The binder covers a largely helical surface of the phosphocarrier protein HPr from Oscillospiraceae. On one side, a loop carrying a histidine leads into a helix with exposed arginines. On the other, a short helix presents a nonpolar patch of isoleucine, valine, leucine and alanine.

Target sequence: MFTAQITVPNETGLHARPASALVRLCKQYQSSIHIRHGELDIDAKSIVRLLACGLSQHARIELVVEGEDEAEAGSAVAEFIRSLTD

Starting design, a 91-residue minibinder: SLDNLVFTLEDVYIPLDIVEILKGETKDLIRKGRNPEMAREYIDLLNEHKSFLEEVLEKGLDLKDPEVRRRFREAAYAFSRIAKFIVESRQ

The two are predicted to dock like this:
């Protein structure tokens, strides 16, 4: 199981454009990919659920990735979120 | 000019795609009798944002224009609000 603690860095957060890109990235992997924020546990392969979460700048999230390609998926997704700019 | 801004067709086509996804999910709520009155209002709102996005493409509106940028931000807020409505209505 891959886990990482990430703070959303960009002013606009995971709004429409980066949310869509994140979903497309996550769908490249077989692993289960979840983002936890507060009480929420979000399937990162669902654009509707990701948008519903409203992840904004400074949101502290836990990335949880589990599967055969969890190391590759976890590293790629963590880097994507950490490198977000507006 | 704003040197940090990169205008691409993705700035418009990605939100247009999200509009269609949200409309489909919201229409499904109506078919299932889940919050149909609010769902219809959100479809109308999505159509308003769609019309704006199409206007950006048709007229080549300047994404550096503060009013245009405000309209994009309003769309993004609406997408999140409607997505939350969809998730909550499926309980």
């Amino acid at each position: 199981m891959f886990t990482a603690q990430i703070t959303v860095p960009n002013e606009t957060g995971l709004h429409a454009r980066p949310a869509s890109a994140l979903v497309r990235l996550c769908k490249q992997y077989q692993s289960s990919i979840h983002i936890r924020h507060g009480e929420l546990d979000i399937d990162a392969k669902s654009i509707v659920r990701l948008l519903a979460c409203g992840l904004s700048q400074h949101a502290r999230i836990e990335l949880v990735v589990e599967g055969e390609d969890e190391a590759e998926a976890g590293s790629a997704v963590a880097e994507f979120i950490r490198s977000l700019t507006d | 000019s704003l040197d940090n801004l990169v205008f691409t067709l993705e700035d418009v086509y990605i939100p247009l795609d999200i509009v269609e996804i949200l409309k489909g999910e919201t229409k499904d709520l109506i078919r299932k009798g889940r919050n149909p009155e609010m769902a219809r209002e959100y479809i109308d709102l999505l159509n308003e944002h769609k019309s704006f996005l199409e206007e950006v493409l048709e007229k080549g509106l300047d994404l550096k224009d503060p009013e245009v940028r405000r309209r994009f931000r309003e769309a993004a807020y609406a997408f999140s609000r409607i997505a939350k409505f969809i998730v909550e209505s499926r309980q």

At the start, the binder's first helix runs from target Arg17 to Val48, while its third helix lies mainly across the nonpolar patch. All structures and binding effects here are computed rather than measured, and may be mistaken. Every substitution is in the binder, and each variant is made from the running best, initially the starting design.

## Variant 1: positions 10, 11 and 80

After Glu10→Tyr, Asp11→Tyr and Ser80→Glu, the binder is predicted to lose affinity relative to the running best. Both first-helix acids give up salt bridges to target Arg17, although Tyr11 still lies against it and forms a hydrogen bond. In the third helix, Glu80 loses serine's hydrogen bond to the backbone of target Leu51. Lost charge pairing plausibly contributes.

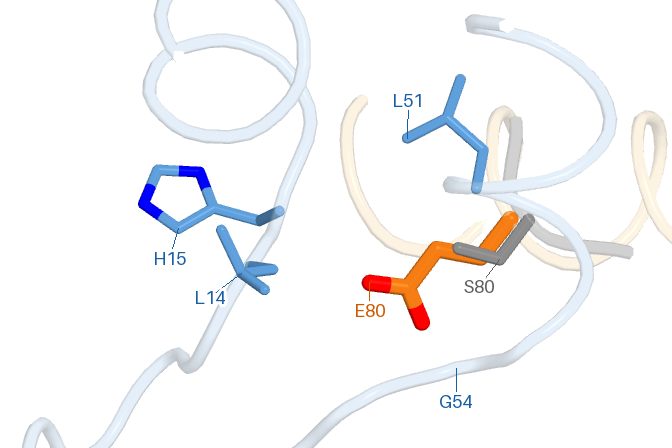
Ser80→Glu is shown with the old side chain in gray, the new one in orange, and target Leu14, His15, Leu51 and Gly54 in blue. Here and below, any dashes link polar atoms that lie close in one sampled model; the description keeps to bonds found in a majority of the models.

## Variant 2: positions 76, 80 and 84

The predicted outcome for Ala76→Asp, Ser80→Gln and Lys84→Arg, all in the third helix, is a gain. Where alanine had no lasting contact, Asp76 rests against target His15 and hydrogen-bonds to the Ala16 backbone. A carboxylate generally suits such a site, since backbone NH groups are exposed at the start of a helix. Arg84 adds a hydrogen bond to the backbone of target Ala52, while Gln80 loses the one to Leu51. All three substitutions carry forward.

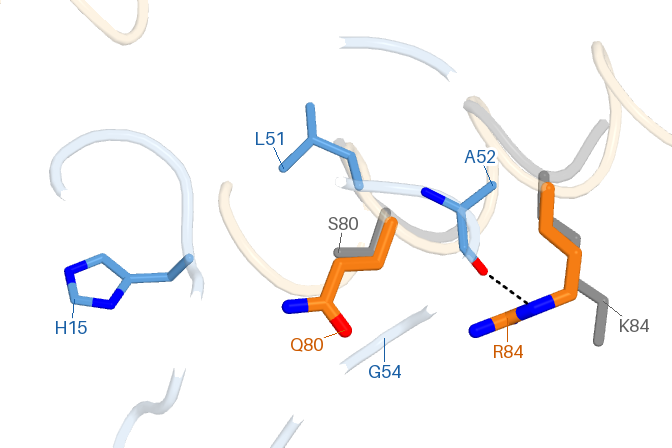
Ser80→Gln and Lys84→Arg appear with target His15, Leu51, Ala52 and Gly54.

## Variant 3: positions 7, 79 and 83

Combining Phe7→Glu, Phe79→Ala and Ala83→Met seems to hurt predicted binding badly. In the running best, loop residue Phe7 leans on target Arg17, Phe79 grazes target Ala16 and Leu51, and Ala83 nestles among target Val48, Leu51 and Ala52. The variant cannot be placed reliably, so its contacts are unknown. Methionine may be too large for alanine's space.

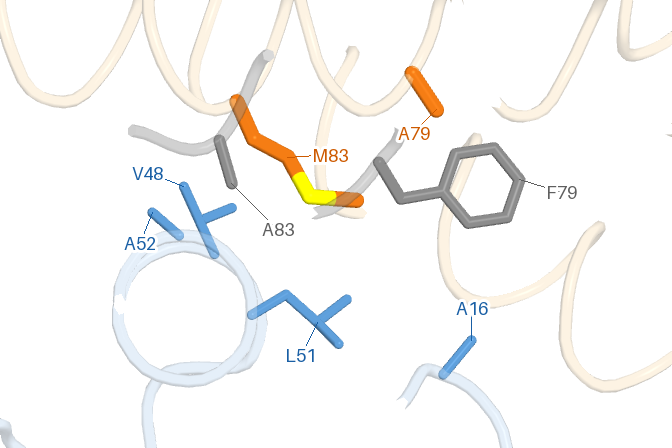
Ala83→Met and Phe79→Ala appear with target Ala16, Val48, Leu51 and Ala52.

## Variant 4: positions 25 and 83

The binder is modified through Glu25→Gln and Ala83→Leu, and its computed affinity falls sharply. Both original residues touch target Val48, from the first and third helices respectively, and no dependable binding arrangement emerges without them. Leucine matches the patch's nonpolar character, so its bulk is the likelier problem, though Gln25 may contribute.

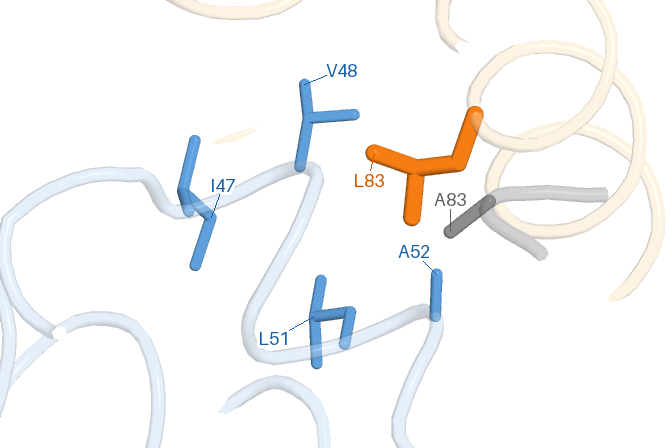
Ala83→Leu appears with target Ile47, Val48, Leu51 and Ala52.

## Variant 5: positions 79 and 84

With Phe79→Val and Arg84→Tyr installed, the design is expected to prove an inferior binder. Val79 still brushes target Leu51 but no longer reaches Ala16. Tyr84 stays against target Ala52 without arginine's hydrogen bond to its backbone. Either loss could account for the decline.

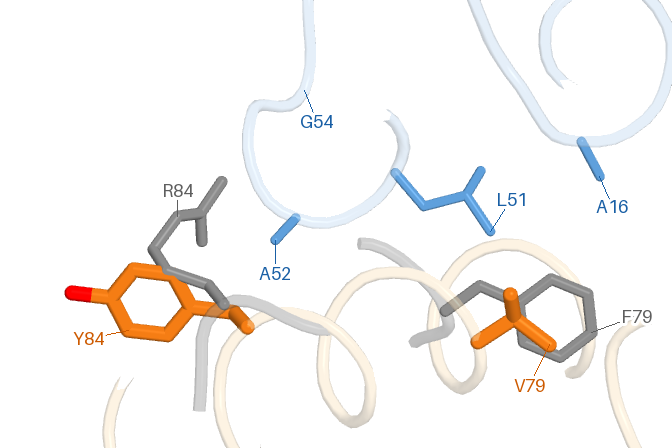
Arg84→Tyr and Phe79→Val appear with target Ala16, Leu51, Ala52 and Gly54.

## Variant 6: positions 76 and 79

After Asp76→Thr and Phe79→Arg, the binder shows a large loss in predicted affinity. Neither new side chain stays in contact with the target, so the hold on target His15 and Ala16 from position 76 disappears. Binder Arg84 also loses its backbone partner, suggesting that the third helix is less well seated. A new contact between binder Leu22 and target Val48 does not compensate.

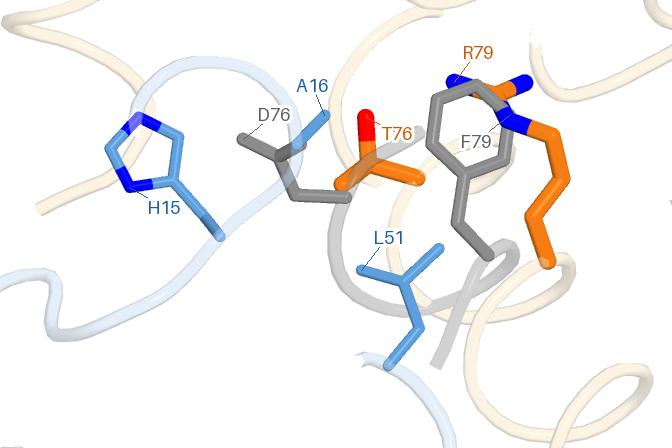
Asp76→Thr and Phe79→Arg appear with target His15, Ala16 and Leu51.

## Variant 7: positions 14, 79, 84 and 86

The computed outcome for Ile14→Lys, Phe79→Trp, Arg84→Lys and Ile86→Val is a heavy loss. In the first helix, Ile14 lies against target Arg17, whereas Lys14 meets target Ser20 and brings its positive charge near Arg24, where repulsion is likely. Lys84 also drops the hydrogen bond to target Ala52. These costs apparently outweigh Trp79's firmer contact with target Ala16, while Val86 preserves the contact with target Val48.

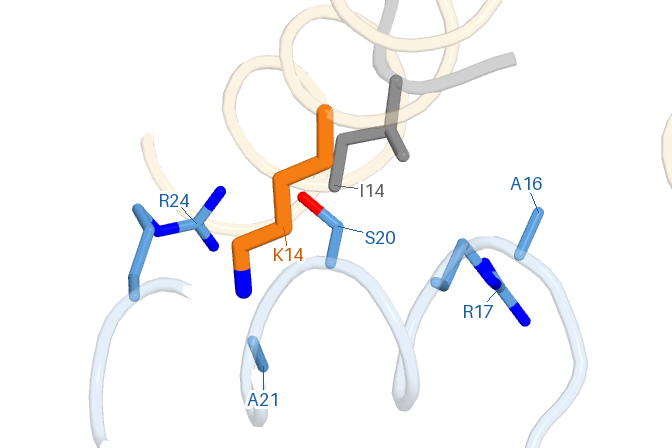
Ile14→Lys appears with target Arg17, Ser20, Arg24 and their neighbors.

## Variant 8: positions 7, 12 and 30

Together, Phe7→Tyr, Val12→Thr and Ile30→Val seem to hurt modelled binding. Tyr7 loses phenylalanine's contact with target Arg17, and binder Asp11 loses its salt bridge to the same residue. In the first helix, Thr12 only skims that arginine, and position 30 remains off the interface. A looser grip on target Arg17 is the likeliest explanation.

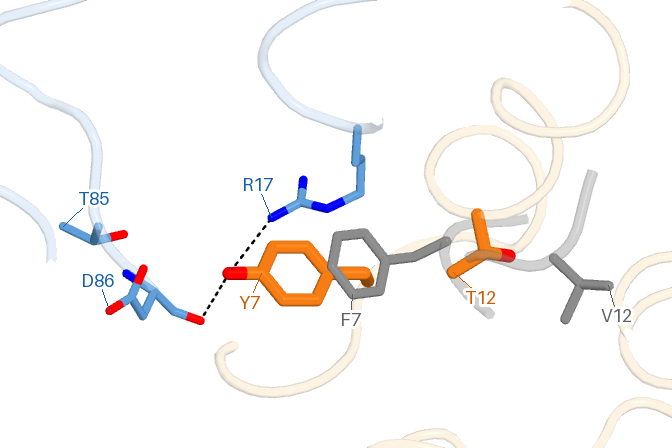
Phe7→Tyr and Val12→Thr appear with target Arg17, Thr85 and Asp86.

## Variant 9: positions 7, 76, 79 and 84

The binder takes on Phe7→Glu, Asp76→Ser, Phe79→Trp and Arg84→Gln, and its predicted affinity falls. Glu7 makes only glancing contact with target Arg17, with no salt bridge, and the shorter Ser76 loses the hydrogen bond to target Ala16. Binder Val87 also slips off target Ala52. These losses may explain the result, even though Trp79 settles against target Ala16 and Gln84 keeps arginine's hydrogen bond.

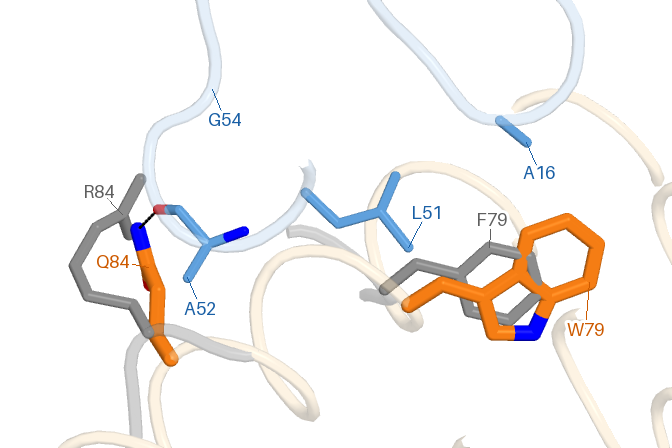
Arg84→Gln and Phe79→Trp appear with target Ala16, Leu51, Ala52 and Gly54.

## Variant 10: positions 76, 84 and 87

With Asp76→Ser, Arg84→Glu and Val87→Leu installed, the design is predicted to be a far weaker binder. Ser76 again lacks the hydrogen bond to target Ala16, and Glu84, whose carboxylate cannot donate to a carbonyl, lacks the one to target Ala52. Leu87 adds target Val48 to valine's contacts with Arg49 and Ala52, but the extra packing apparently cannot replace the polar interactions.

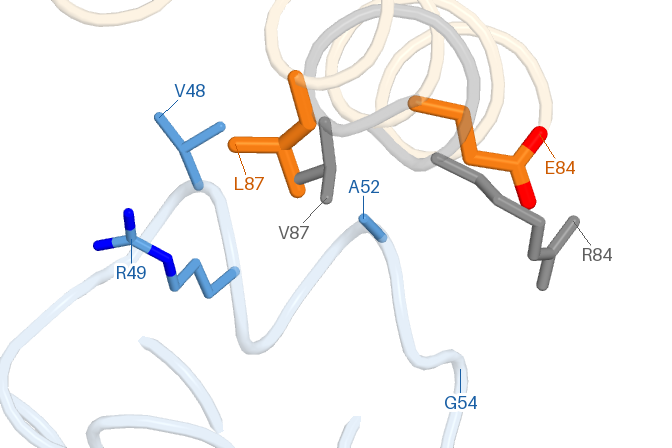
Val87→Leu and Arg84→Glu appear with target Val48, Arg49, Ala52 and Gly54.

## Variant 11: positions 26, 76 and 84

After Thr26→Leu, Asp76→Asn and Arg84→Lys, predicted affinity is about level with the running best, which is retained. Asn76, similar in shape to aspartate, keeps the hydrogen bond to target Ala16 but loses contact with His15. Lys84 touches target Ala52 without hydrogen bonding, and first-helix position 26 stays clear of the target. Parity suggests that Arg84's hydrogen bond is dispensable here.

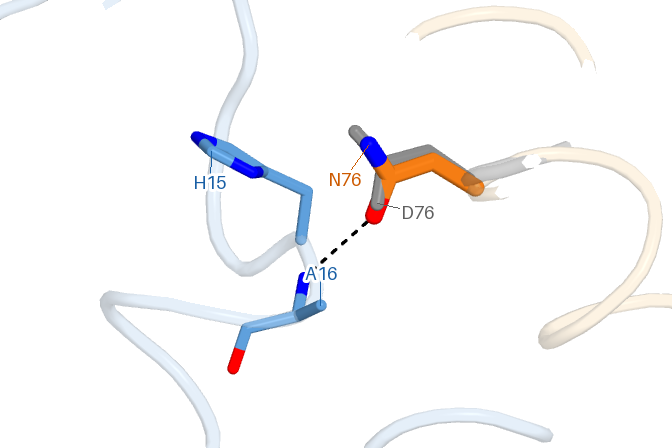
Asp76→Asn appears with target His15 and Ala16.

## Variant 12: positions 14 and 25

The first helix is modified through Ile14→Glu and Glu25→Lys, and computed affinity drops. Glu14 looks well matched, keeping contact with target Arg17 while adding a hydrogen bond to Ser20 and a salt bridge to Arg24. Lys25, however, largely withdraws from target Val48. The contacts do not clearly explain the net loss, and neither substitution is tested alone.

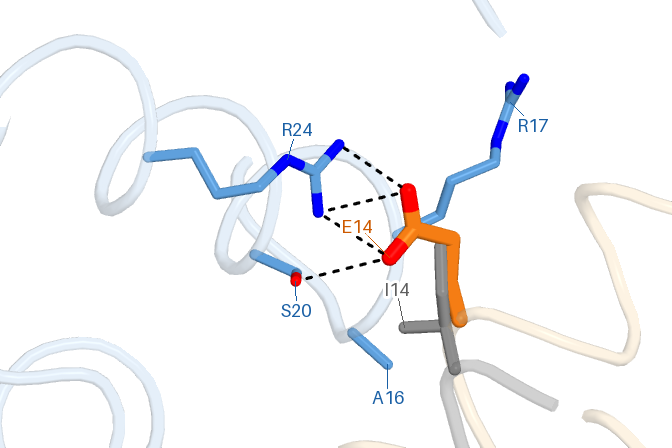
Ile14→Glu appears with target Ala16, Arg17, Ser20 and Arg24.

## Variant 13: positions 14 and 77

Against the running best, the predicted outcome for Ile14→Ala and Tyr77→Glu is a gain. Ala14 still meets target Arg17, while third-helix position 77 has no persistent contact before or after. Elsewhere, binder Ile18 reaches target Ile47, and binder Asp76 adds a hydrogen bond to target His15. The smaller side chain at 14 may let the helices settle more favorably, although Glu77 could also matter. Both substitutions carry forward.

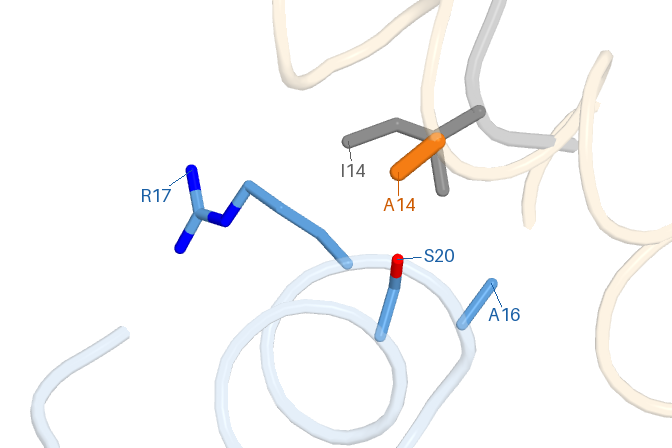
Ile14→Ala appears with target Ala16, Arg17 and Ser20.

## Variant 14: positions 7, 12, 15 and 74

The set Phe7→Tyr, Val12→Thr, Pro15→Phe and Glu74→Asn seems to help predicted binding. Phe15 rests on target Ala16, which proline only grazed, and removing proline may also regularize the first helix. Tyr7 skims target Arg17, while Thr12 and Asn74 make no lasting contact. The binder's N-terminal loop now engages, with Leu2 against target Thr12 and His15 and the Val6 backbone hydrogen-bonded to target Arg17. In exchange, binder Ala14 leaves target Arg17, and binder Ile18 leaves target Ala16 and Leu51.

Tyr7 and Thr12 also feature in the loss of variant 8, which hints that Phe15 drives this gain, though the backgrounds differ. All four substitutions carry forward.

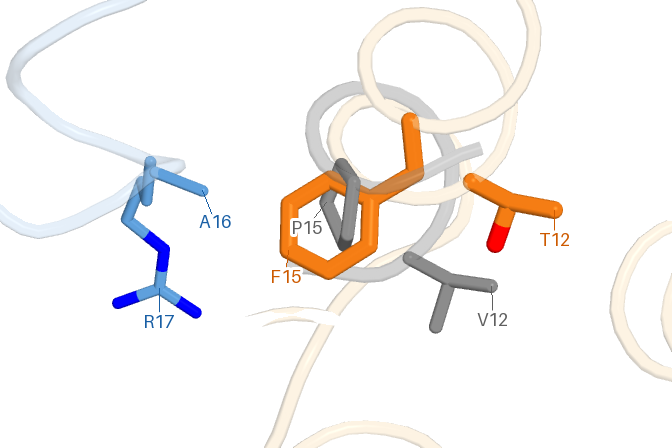
Pro15→Phe and Val12→Thr appear with target Ala16 and Arg17.

## Variant 15: positions 8 and 83

With Thr8→Val and Ala83→Lys installed, the design is expected to bind far more weakly. Thr8 is a loop residue with only faint contact to target Arg17, whereas Ala83 faces the heart of the nonpolar patch. The variant yields no trustworthy complex. Lysine would probably both crowd the patch and bury a charge there.

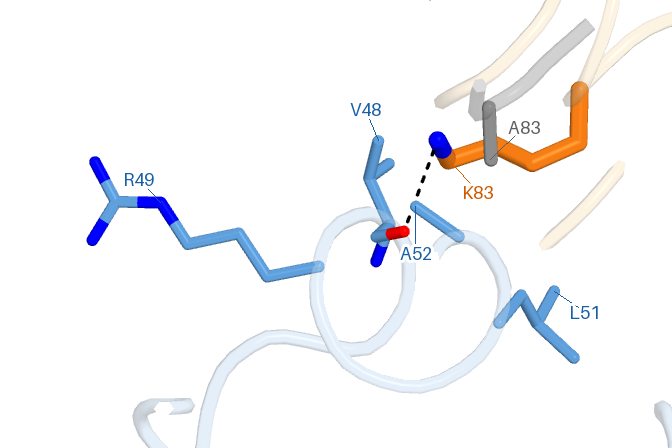
Ala83→Lys appears with target Val48, Arg49, Leu51 and Ala52.

## Variant 16: positions 79 and 83

After Phe79→Leu and Ala83→Glu, the binder shows a steep loss in computed affinity. Its placement becomes uncertain, so only the old contacts offer guidance. Phe79 touches the target lightly, making glutamate the stronger suspect: it brings size and charge to the spot where alanine meets target Val48, Leu51 and Ala52.

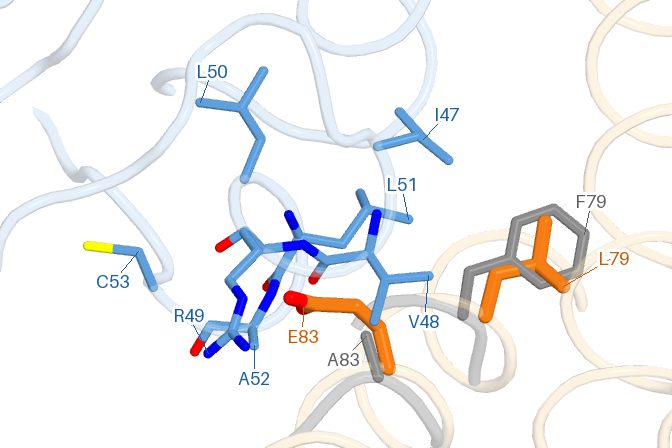
Ala83→Glu and Phe79→Leu are laid onto the earlier design's pose, beside target Ile47 through Cys53.

## Variant 17: positions 1 and 76

The modelled outcome for Ser1→Tyr and Asp76→Trp is a large loss. Trp76 spreads over target His15, Ala16, Ala19 and Leu51 but forfeits aspartate's hydrogen bonds. At the N-terminus, Tyr1 loses only fleeting contact with target Glu11 and Thr12. Broader coverage at 76 appears a poor trade for well-placed polar atoms.

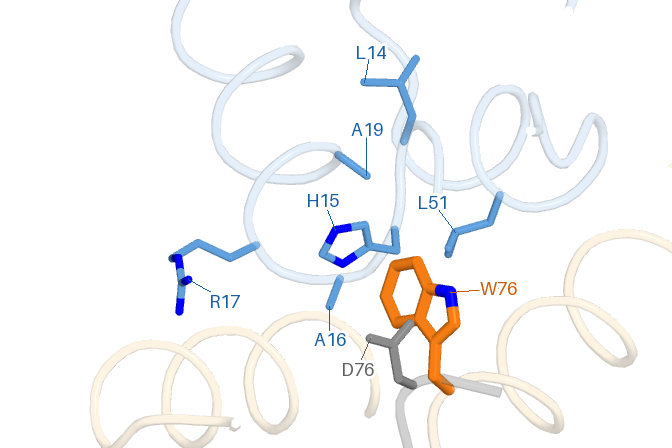
Asp76→Trp appears with target His15, Ala16, Ala19, Leu51 and their neighbors.

## Variant 18: positions 51 and 76

Pairing Ser51→Glu with Asp76→Asn seems to hurt predicted binding. Binder position 51, in the second helix, stays off the interface. Asn76 keeps the hydrogen bond to target Ala16 but loses the one to His15, along with close packing against both. New contacts from binder Leu5 to target Asp86 and from binder Arg84 to the target Ala52 backbone do not offset this. Asparagine may cost more than in variant 11 because aspartate now has a hydrogen bond to the histidine to lose.

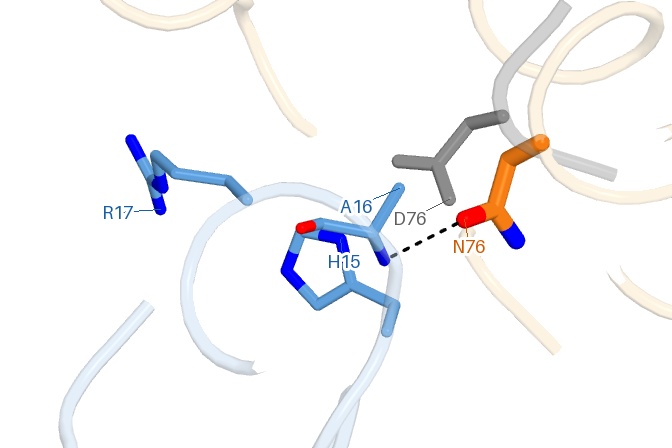
Asp76→Asn appears with target His15, Ala16 and Arg17.

## Variant 19: positions 5, 14, 22 and 83

The binder receives Leu5→Met, Ala14→Gln, Leu22→Lys and Ala83→Val, and its predicted affinity plunges. No reliable complex results. Beforehand, Leu5, Ala14 and Leu22 make only marginal contacts, while Ala83 sits directly on the nonpolar patch. Even valine may be too bulky there, although Lys22 could also place a charge near target Val48.

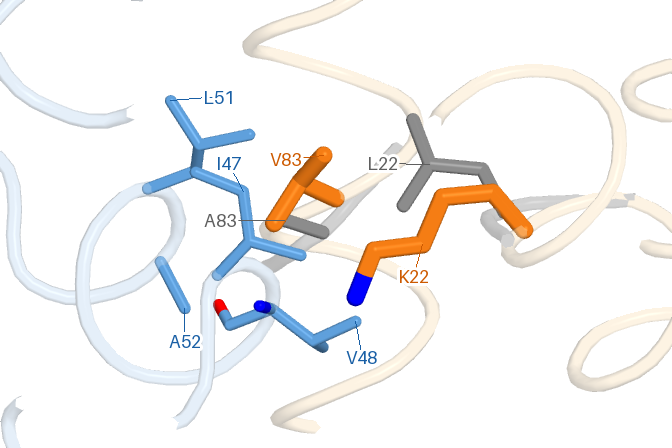
Ala83→Val and Leu22→Lys are laid onto the earlier design's pose, beside target Ile47, Val48, Leu51 and Ala52.

## The resulting design

The overall best is variant 14, which also inherits the substitutions of variants 2 and 13. It is predicted to bind far better than the starting design, with a confidently modelled interface.

Final sequence: SLDNLVYTLEDTYAFLDIVEILKGETKDLIRKGRNPEMAREYIDLLNEHKSFLEEVLEKGLDLKDPEVRRRFRNADEAFQRIARFIVESRQ

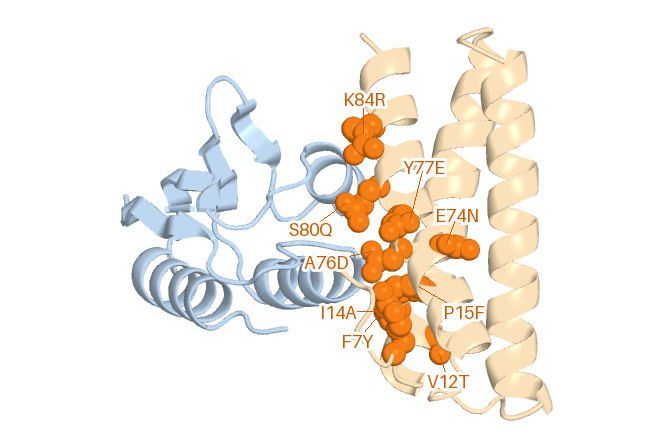
The whole complex shows the target in pale blue and the binder in pale orange, with side chains that differ from the start as orange spheres.

## What the target wants

On the nonpolar patch, the predictions favor alanine at binder position 83, against target Val48, Leu51 and Ala52. Every larger residue tried there accompanies a large predicted loss, though always alongside other substitutions. Around it, binder Ile18 and Ile21 cover target Ile47, binder Glu25 and Ile86 meet target Val48, and binder Arg84 and Val87 meet target Ala52. Lysine appears tolerable at 84.

On the polar side, they favor aspartate at binder position 76, hydrogen-bonded to target His15 and the Ala16 backbone, with Gln80 beside the histidine. Asparagine is only a partial substitute. They also favor an acid at binder position 11 to pair with target Arg17, and designs with a small residue at 14, phenylalanine at 15, and an N-terminal loop engaged through Leu2 and Val6.

The predictions argue against bulk or charge at binder position 83, against serine, threonine or tryptophan at 76, and against a positive charge at 14 near target Arg24. No variant replacing binder Phe79 improves, so it is best retained despite its light contact.